Shaping an antibody against a DUF1653 protein

The target is a bacterial DUF1653 domain-containing protein, possibly a single domain of it. The site consists mostly of strands and loops, with a few helical residues.

Target sequence: MNKERYFRHFKGGLYKMITVAKDSETLERMVVYQALYGEKGFWVRPEKMFFETVVRDGIEIPRFKEIMEEEISIL

Starting antibody Fv: VH: QVQLQQSGPRLVRPSQTLSLTCAISGDSITSGIPGWSWIRQSPSRGLEWLGRTYYQSKWYNDYAVSVKSRITVNPDTSRNQFTLQLNSVTPEDTALYYCARMKFDGAFVIVDYWGQGTLVTVSS VL: QSALTQPASVSGSPGQSITISCTGTSSSNFDFNDVTWYQQHPDKAPKVLLYYVSSRASGVSSRFSGSKSGNTASLTISGLQAEDQADYHCSSWDDNLGYVFGGGTKLTVL

Here is the predicted structure of the unmutated complex.
Amino acid sequence: MNKERYFRHFKGGLYKMITVAKDSETLERMVVYQALYGEKGFWVRPEKMFFETVVRDGIEIPRFKEIMEEEISIL
Amino acid sequence: QVQLQQSGPRLVRPSQTLSLTCAISGDSITSGIPGWSWIRQSPSRGLEWLGRTYYQSKWYNDYAVSVKSRITVNPDTSRNQFTLQLNSVTPEDTALYYCARMKFDGAFVIVDYWGQGTLVTVSS
Amino acid sequence: QSALTQPASVSGSPGQSITISCTGTSSSNFDFNDVTWYQQHPDKAPKVLLYYVSSRASGVSSRFSGSKSGNTASLTISGLQAEDQADYHCSSWDDNLGYVFGGGTKLTVL
């Protein structure tokens, strides 16, 4: 069972996924995540948007690319 | 409390390399902030982000398309600094140059600290 | 030319409201949920006014507000004052171009 899931946003930020919650008004599933830099704040984003792709330099890439814990040197 | 202090020459001849240095205090260049950046401003083009360097398990660089073939941004961890090198300059590279920190909280972008600015003139 | 288009100038009288637009081209791929507005007085570095379209930076008056519709973000200044005379820049991240500033808008208070 693991546990800690880490992501790099395509703009460069590093995040830890905390949980998936449900928006109490819309019932939409929301990813709760925490920045691993700066003030290390908590953020939410629709699950569909969190896991979708974006186009960069003509290539589809993940909005948030899952990465291995050993790639997180600032932990 | 983060402060960015710039240094470097203010006059560069055409075809030479423009080099500027930014010293960081109040933060570490290896803190994982993905935005140790150079931005310039000129009357004809306004504000232009040029590129960035940052450390997340390894060093990353991103450069603006307009200067990608001529730019290098290098970290110096021992001095907590980063540099701009812009090769083959022309008079069109005359501008006020800033180093800056870009904050990416929640995946939205703010330039929250700016250096004091260095007006660089490219002239023969 | 910037892929974010702003009017070159806008003017208004004290007490009026004005709006500055920031529009991405159809060929660009900006994140228009992540638009930042900067205010720049002469001989100074820009300062953040709004981020995330409509969130005000610390210490920024509620006279400054932001909105978006499609590929256009808007900065509105109500109750215009003399100190609002400055340059205003929008910015956003484009998936291909990186961080892009608009061309800037000079606001004149008459």
């Amino acid at each position: 069972m693991n546990k800690e899931r880490y992501f790099r946003h395509f703009k460069g930020g590093l995040y830890k996924m905390i949980t998936v919650a449900k928006d109490s008004e819309t019932l939409e599933r929301m990813v709760v995540y925490q920045a691993l830099y700066g003030e290390k704040g908590f953020w939410v984003r629709p699950e569909k948007m969190f896991f979708e792709t974006v186009v960069r330099d003509g290539i589809e890439i993940p909005r948030f690319k899952e990465i291995m814990e050993e790639e997180i040197s600032i932990l | 409390q983060v402060q960015l202090q710039q240094s470097g020459p203010r006059l560069v001849r055409p075809s030479q390399t423009l080099s500027l240095t930014c010293a960081i205090s109040g933060d570490s260049i290896t803190s994982g902030i993905p935005g140790w950046s150079w931005i310039r401003q000129s009357p004809s083009r306004g504000l232009e982000w040029l590129g960035r360097t940052y450390y997340q398990s390894k060093w990353y660089n991103d450069y603006a398309v307009s200067v990608k073939s001529r730019i290098t941004v290098n970290p110096d961890t021992s001095r907590n600094q980063f540099t701009l090198q812009l090769n083959s300059v022309t008079p069109e590279d005359t501008a006020l140059y800033y180093c800056a920190r870009m904050k990416f909280d929640g995946a939205f972008v703010i330039v929250d600290y700016w250096g004091q600015g260095t007006l660089v003139t490219v002239s023969s | 030319q910037s892929a974010l288009t702003q009017p070159a100038s806008v003017s208004g009288s004290p007490g009026q409201s004005i709006t500055i637009s920031c529009t991405g081209t159809s060929s660009s791929n900006f994140d228009f949920n992540d638009v930042t507005w900067y205010q720049q007085h002469p001989d100074k570095a820009p300062k953040v006014l709004l981020y995330y379209v409509s969130s005000r930076a610390s210490g920024v008056s509620s006279r400054f507000s932001g909105s978006k519709s499609g590929n256009t973000a808007s900065l509105t200044i109500s109750g215009l004052q003399a100190e609002d005379q400055a340059d205003y820049h929008c910015s956003s991240w484009d998936d291909n171009l990186g961080y892009v500033f608009g061309g800037g808008t000079k606001l004149t208070v008459l």

Numbering runs sequentially along each chain, not by an antibody scheme. All structures and outcomes here are computed predictions, untested by experiment.

The starting design, our first running best, cannot be placed reliably on the target, so its contacts are unknown. Could heavy-chain S57->D, in CDR-H2, weaken the interaction?

Result: Unlikely; it should stay similar. The aspartate rests against target I67 and E71, where repulsion from the glutamate may cancel any packing gain. The serine stays.

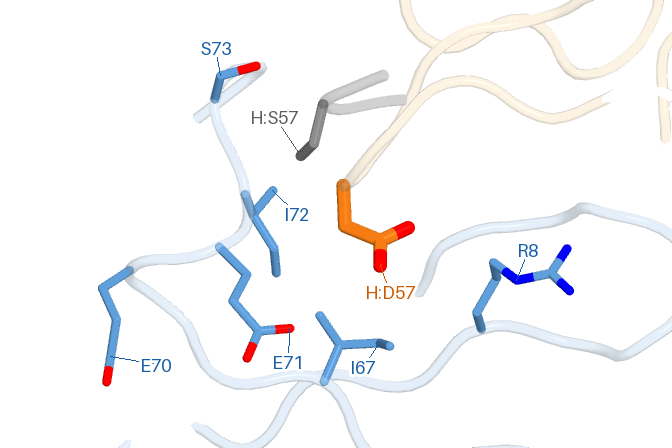
Heavy-chain S57->D near target I67, E71 and I72, with the old side chain gray, the new one orange and target residues blue. Here and below, any dashes link polar atoms that lie close in one sampled model; the text follows the consensus of the predictions, so the two can differ.

After heavy-chain R52->Y + G106->H + light-chain F32->H, in CDR-H2, CDR-H3 and CDR-L1 respectively, how well is this candidate expected to bind?

Result: Probably better than before, and it becomes the running best. Heavy-chain H106 nestles among target H9, Y15, Y33 and W43, hydrogen bonding to Y15, Y33, R45 and, through its backbone, K11. Heavy-chain Y52 hydrogen bonds to the target K11 backbone, while light-chain H32 finds no lasting contact. Histidine's polar ring plausibly suits the aromatic pocket, though no substitution can be credited alone.

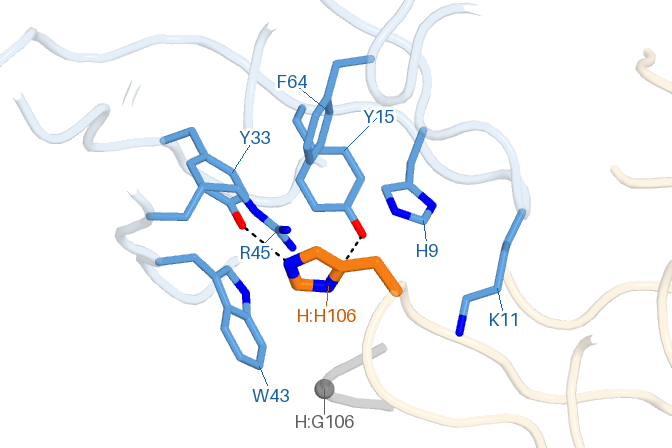
Heavy-chain G106->H among target H9, Y15, Y33 and W43, with the old binder laid onto the new pose.

Consider heavy-chain Y54->L + Y60->K + light-chain F30->E. The CDR-H2 tyrosines touch target G12 and R8 respectively; the CDR-L1 phenylalanine has no regular partner. Is the target predicted to be held more firmly than by the running best?

Result: No, probably just as firmly, so none is kept. Light-chain E30 forms salt bridges with target R45 and R63 and a hydrogen bond with H9. Heavy-chain L54 still touches target G12, but heavy-chain K60 puts positive charge beside target R8, and CDR-H3 loses some packing. Gains and losses may cancel.

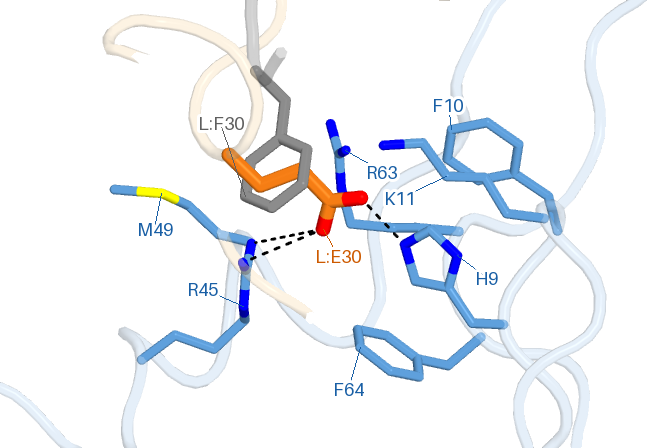
Light-chain F30->E near target H9, R45 and R63.

Heavy-chain Y60->Q + H106->K replaces the tyrosine against target R8 and the histidine in the aromatic pocket. How would you describe the predicted impact on binding?

Result: Strongly negative, most likely. No reliable pose emerges. A flexible, charged lysine may be a poor substitute for the histidine ring, and losing the tyrosine may also hurt.

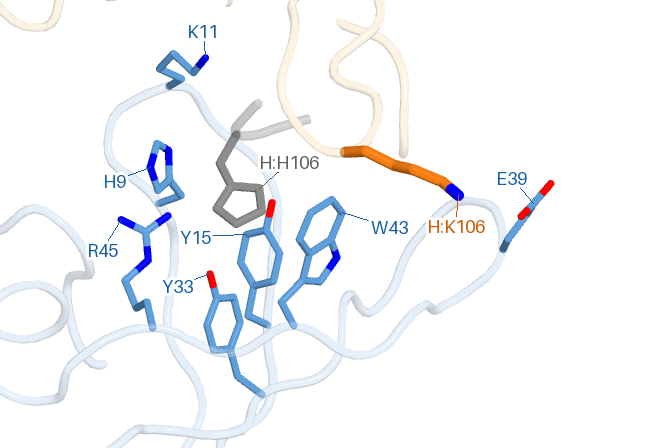
Heavy-chain H106->K, laid onto the earlier pose, near target Y15, Y33, W43 and R45.

Take heavy-chain S57->Y + light-chain W93->E + N96->I. The serine hydrogen bonds to the target E71 backbone. In CDR-L3, the tryptophan lies against target K11, and the asparagine hydrogen bonds along target V55 to G58. Is this expected to be a worse binder than the running best?

Result: Yes, it is predicted to bind worse, with uncertain placement. Isoleucine lacks asparagine's polar amide and glutamate lacks tryptophan's broad face, but the effects cannot be separated.

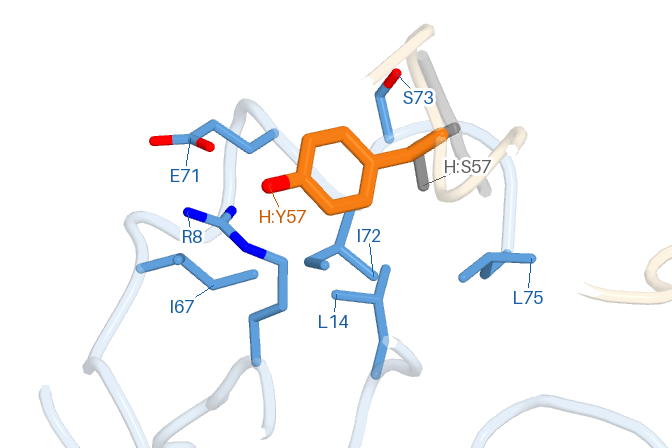
Heavy-chain S57->Y, laid onto the earlier pose, near target I67, E71 and I72.

Could heavy-chain Y60->K alone, replacing the ring against target R8, weaken the interaction?

Result: Yes, it likely weakens it greatly, leaving no dependable pose. Repulsion between lysine and arginine is a plausible cause. This suggests that its earlier companions compensated, perhaps through the light-chain E30 salt bridges.

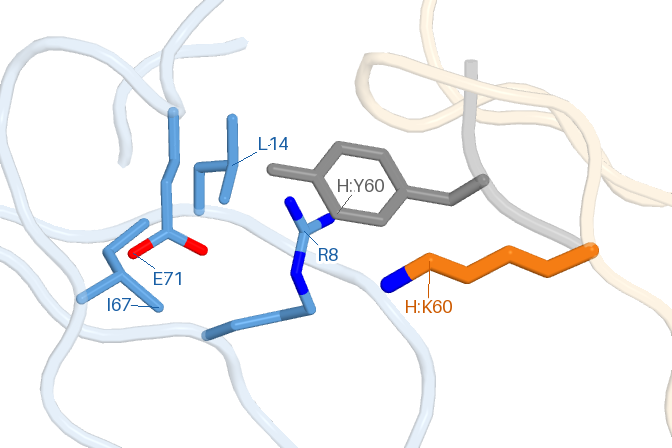
Heavy-chain Y60->K near target R8 and L14.

Heavy-chain Y60->T + light-chain F30->I changes the same neighbour of target R8, along with the unengaged phenylalanine. How well is this candidate predicted to bind?

Result: Probably less well than before. Its contacts are unresolved. Threonine is uncharged, so losing the tyrosine's packing may be costly even without repulsion, although the paired substitution leaves doubt.

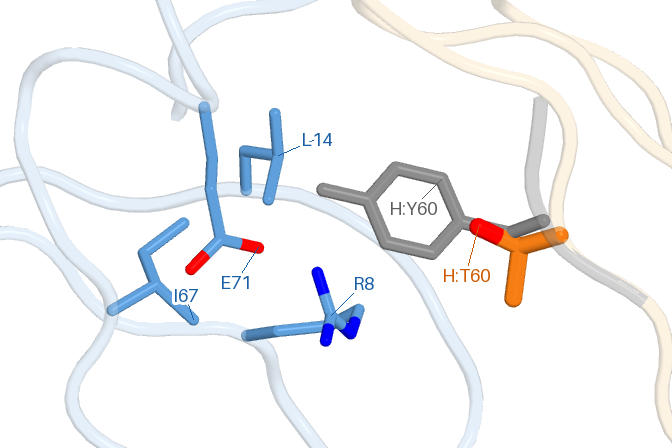
Heavy-chain Y60->T near target R8 and L14.

Now take heavy-chain Y54->L + Q56->F + light-chain D34->Q. The tyrosine touches target G12. The CDR-H2 glutamine meets target G13, L14 and Y37 and hydrogen bonds to the L14 backbone, while the CDR-L1 aspartate pairs with target K11. Is this candidate predicted to hold the target more firmly than the running best does?

Result: No, it is expected to hold it much less firmly. There is no trustworthy pose, but removing both a hydrogen-bonding amide and a salt bridge could explain the loss.

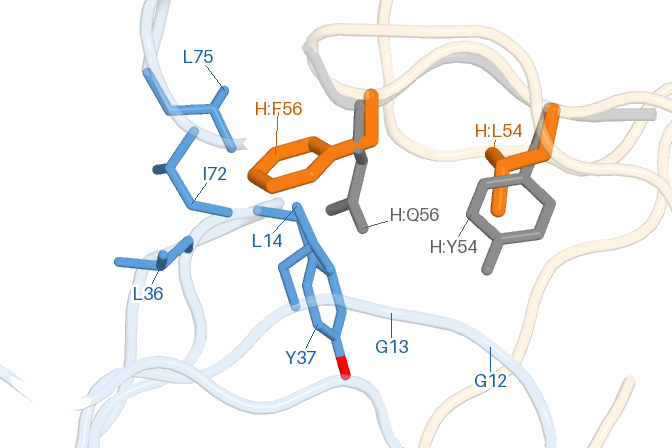
Heavy-chain Q56->F + Y54->L, laid onto the earlier pose, near target G12, G13, L14 and Y37.

Heavy-chain F104->L replaces a CDR-H3 ring resting on target G12. What is the computed impact on binding?

Result: Positive, most likely, and it joins the running best. The leucine only grazes target K11 and Y37, and heavy-chain D105 loses its packing against target Y37. These contacts do not explain the gain.

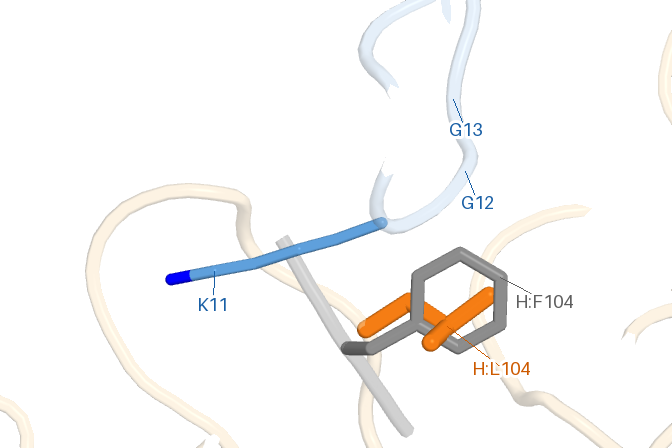
Heavy-chain F104->L near target K11, G12 and G13.

In heavy-chain H106->G + light-chain H32->F + L97->I, the first histidine occupies the aromatic pocket, the second now touches target M49, and the CDR-L3 leucine brushes target R56. Is this candidate predicted to be a worse binder than the running best?

Result: Yes, it is expected to bind far worse and cannot be placed reliably. An emptied pocket is a reasonable suspect, though the light-chain substitutions may contribute.

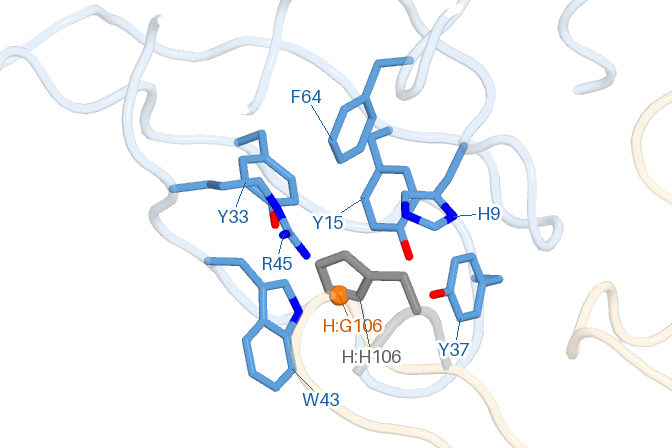
Heavy-chain H106->G near target H9, Y15, Y33 and W43.

Could heavy-chain H106->G by itself, at the residue bonded to target Y15 and Y33, weaken the interaction?

Result: Yes, it likely weakens it severely, again without a clear pose. This isolates the histidine's importance, presumably because glycine supplies neither its ring packing nor its side-chain hydrogen bonds.

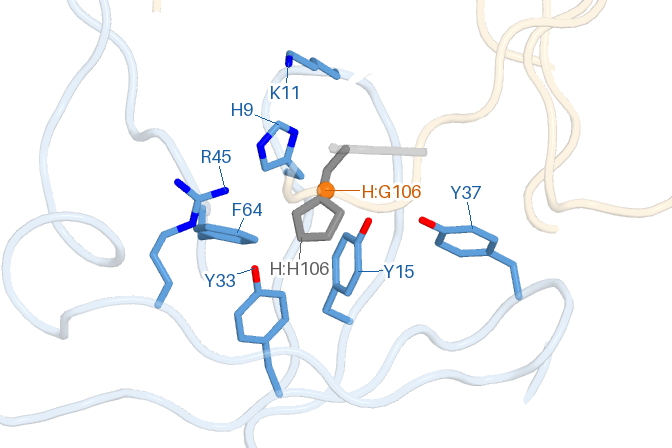
Heavy-chain H106->G near target Y15, Y33, R45 and F64.

Consider heavy-chain Y52->D + D105->E + light-chain D95->L. The tyrosine bonds to the target K11 backbone, the CDR-H3 aspartate skims target Y37 and W43, and the CDR-L3 aspartate contacts target F10 and V54. How well is this candidate expected to bind?

Result: Probably far less well than before. Its placement is unclear. Aspartate may be too short to preserve the tyrosine's hydrogen bond, but any of the substitutions could contribute.

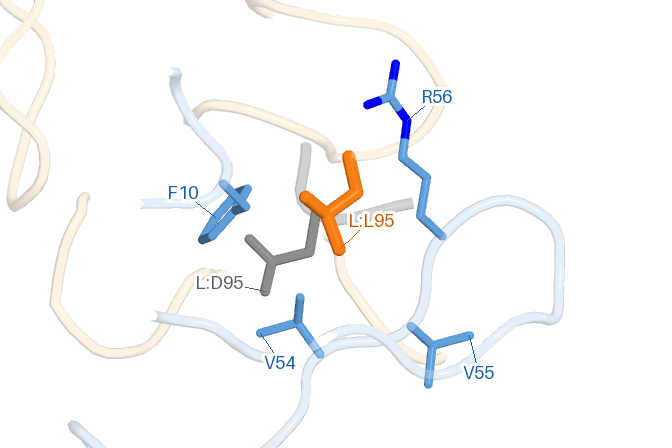
Light-chain D95->L near target F10 and V54.

Heavy-chain L104->I + H106->F + light-chain W93->D alters the lightly engaged leucine, the pocket histidine and the tryptophan against target F10 and K11. Is it predicted to leave the target more firmly bound?

Result: No, probably far less firmly, with no settled pose. Phenylalanine keeps a ring but cannot make histidine's hydrogen bonds, and aspartate gives up tryptophan's packing surface. Either loss may matter.

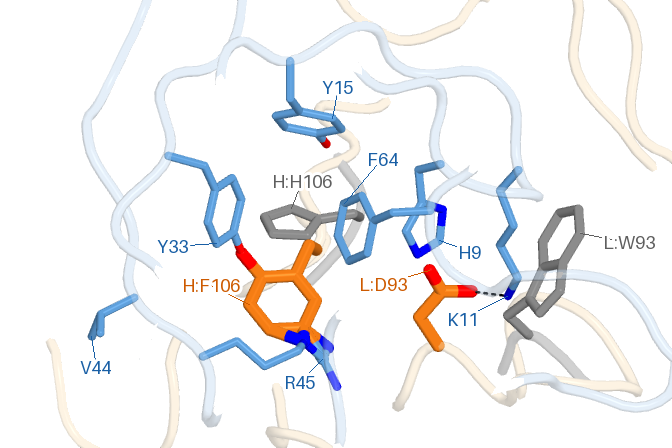
Heavy-chain H106->F + light-chain W93->D with target H9, K11, Y15 and Y33.

Heavy-chain Y60->T + L104->F + light-chain N96->S changes the tyrosine on target R8, the leucine grazing target K11 and Y37, and the asparagine bonded along target V55 to G58. How would you describe the impact?

Result: Strongly negative, most likely. New contacts cannot be assigned. The candidate undoes the favorable leucine substitution and removes the tyrosine ring, while serine may be too short for asparagine's bonds.

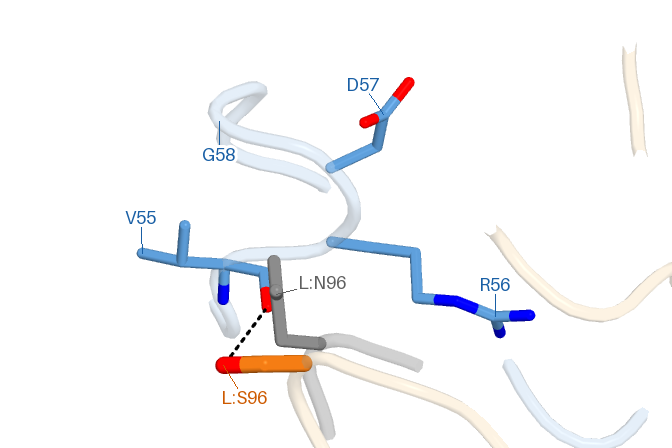
Light-chain N96->S near target V55, R56, D57 and G58.

Heavy-chain I33->S + light-chain D95->T replaces a CDR-H1 isoleucine against target Y37 and G38 and the aspartate against target F10 and V54. Is it expected to bind worse than the running best?

Result: No, it is predicted to bind better, and both are carried forward. The threonine keeps the same partners, while the serine only skims its own. Heavy-chain S57 gains a hydrogen bond to the target I72 backbone, heavy-chain H106 reaches target F64, and light-chain D31 meets target F10, though light-chain N29 loses its bond to target K11. Removing charge from a hydrophobic patch may help, but neither substitution is tested alone.

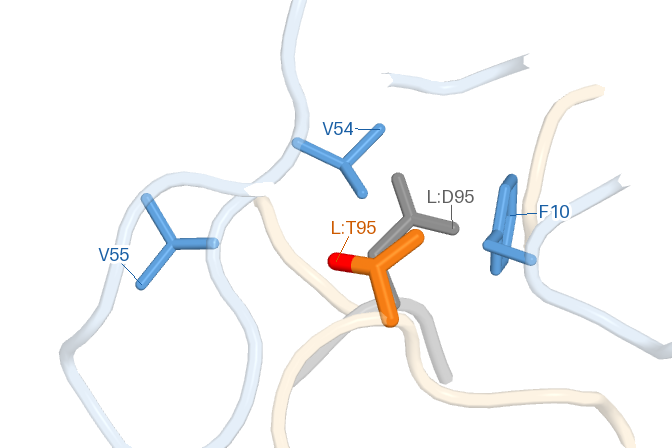
Light-chain D95->T near target F10, V54 and V55.

Heavy-chain S31->N + G35->A + light-chain F30->I involves CDR-H1 and CDR-L1 residues with no persistent target contact. Could it weaken the interaction?

Result: Unlikely; it should strengthen it, and all three are kept. The new residues are also unengaged, and the contacts just gained by heavy-chain S57 and light-chain D31 disappear. The contacts offer no explanation; altered loop shape is one possibility.

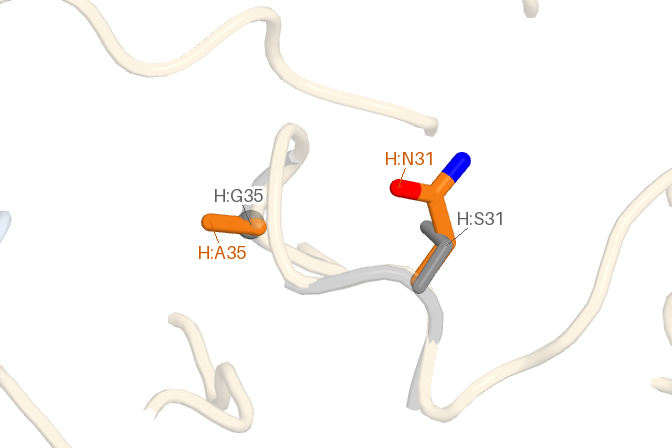
Heavy-chain S31->N + G35->A, with no target residue close enough to draw.

After heavy-chain D105->S, replacing an aspartate now against target W43, how well is the candidate predicted to bind?

Result: Probably about as well as before, so the aspartate stays. The serine brushes target K11, Y15, Y37 and W43, and heavy-chain H106 gains a hydrogen bond to target R45, perhaps offsetting the lighter packing.

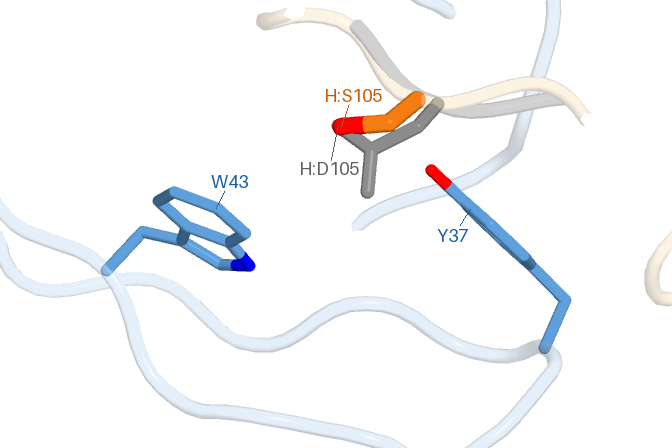
Heavy-chain D105->S near target Y37 and W43.

The overall best carries heavy-chain S31->N + I33->S + G35->A + R52->Y + F104->L + G106->H and light-chain F30->I + F32->H + D95->T. It is predicted to bind far better than the start, with moderate confidence in its interface.

Final design: VH: QVQLQQSGPRLVRPSQTLSLTCAISGDSITNGSPAWSWIRQSPSRGLEWLGYTYYQSKWYNDYAVSVKSRITVNPDTSRNQFTLQLNSVTPEDTALYYCARMKLDHAFVIVDYWGQGTLVTVSS VL: QSALTQPASVSGSPGQSITISCTGTSSSNIDHNDVTWYQQHPDKAPKVLLYYVSSRASGVSSRFSGSKSGNTASLTISGLQAEDQADYHCSSWDTNLGYVFGGGTKLTVL

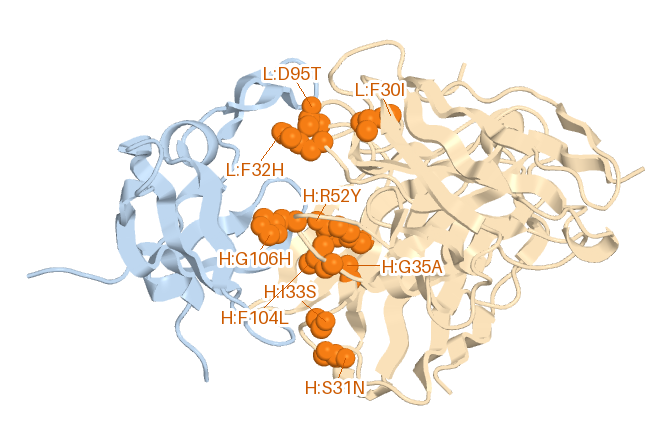
The final complex, with the target pale blue, the binder pale orange and side chains changed from the start as orange spheres.

The predictions favor a hydrogen-bonding ring, heavy-chain H106, in the target pocket of H9, Y15, Y33, W43 and F64, with leucine over phenylalanine at heavy-chain 104. They favor polar groups on heavy-chain Y52, Y54 and Q56 along the target backbone from K11 to L14, and aromatic heavy-chain Y60 against target R8.

In the preferred model, acidic light-chain D31 and D34 pair with target K11, bulky light-chain W93 and neutral T95 cover target F10, and the light-chain N96 amide bonds to the target D57 and G58 backbone. Heavy-chain framework D62 and K68 complement the charges of target R56 and D57. The predictions argue against emptying the pocket or placing uncompensated positive charge beside target R8 and, less certainly, against stripping the backbone hydrogen bonds or the partners of target K11.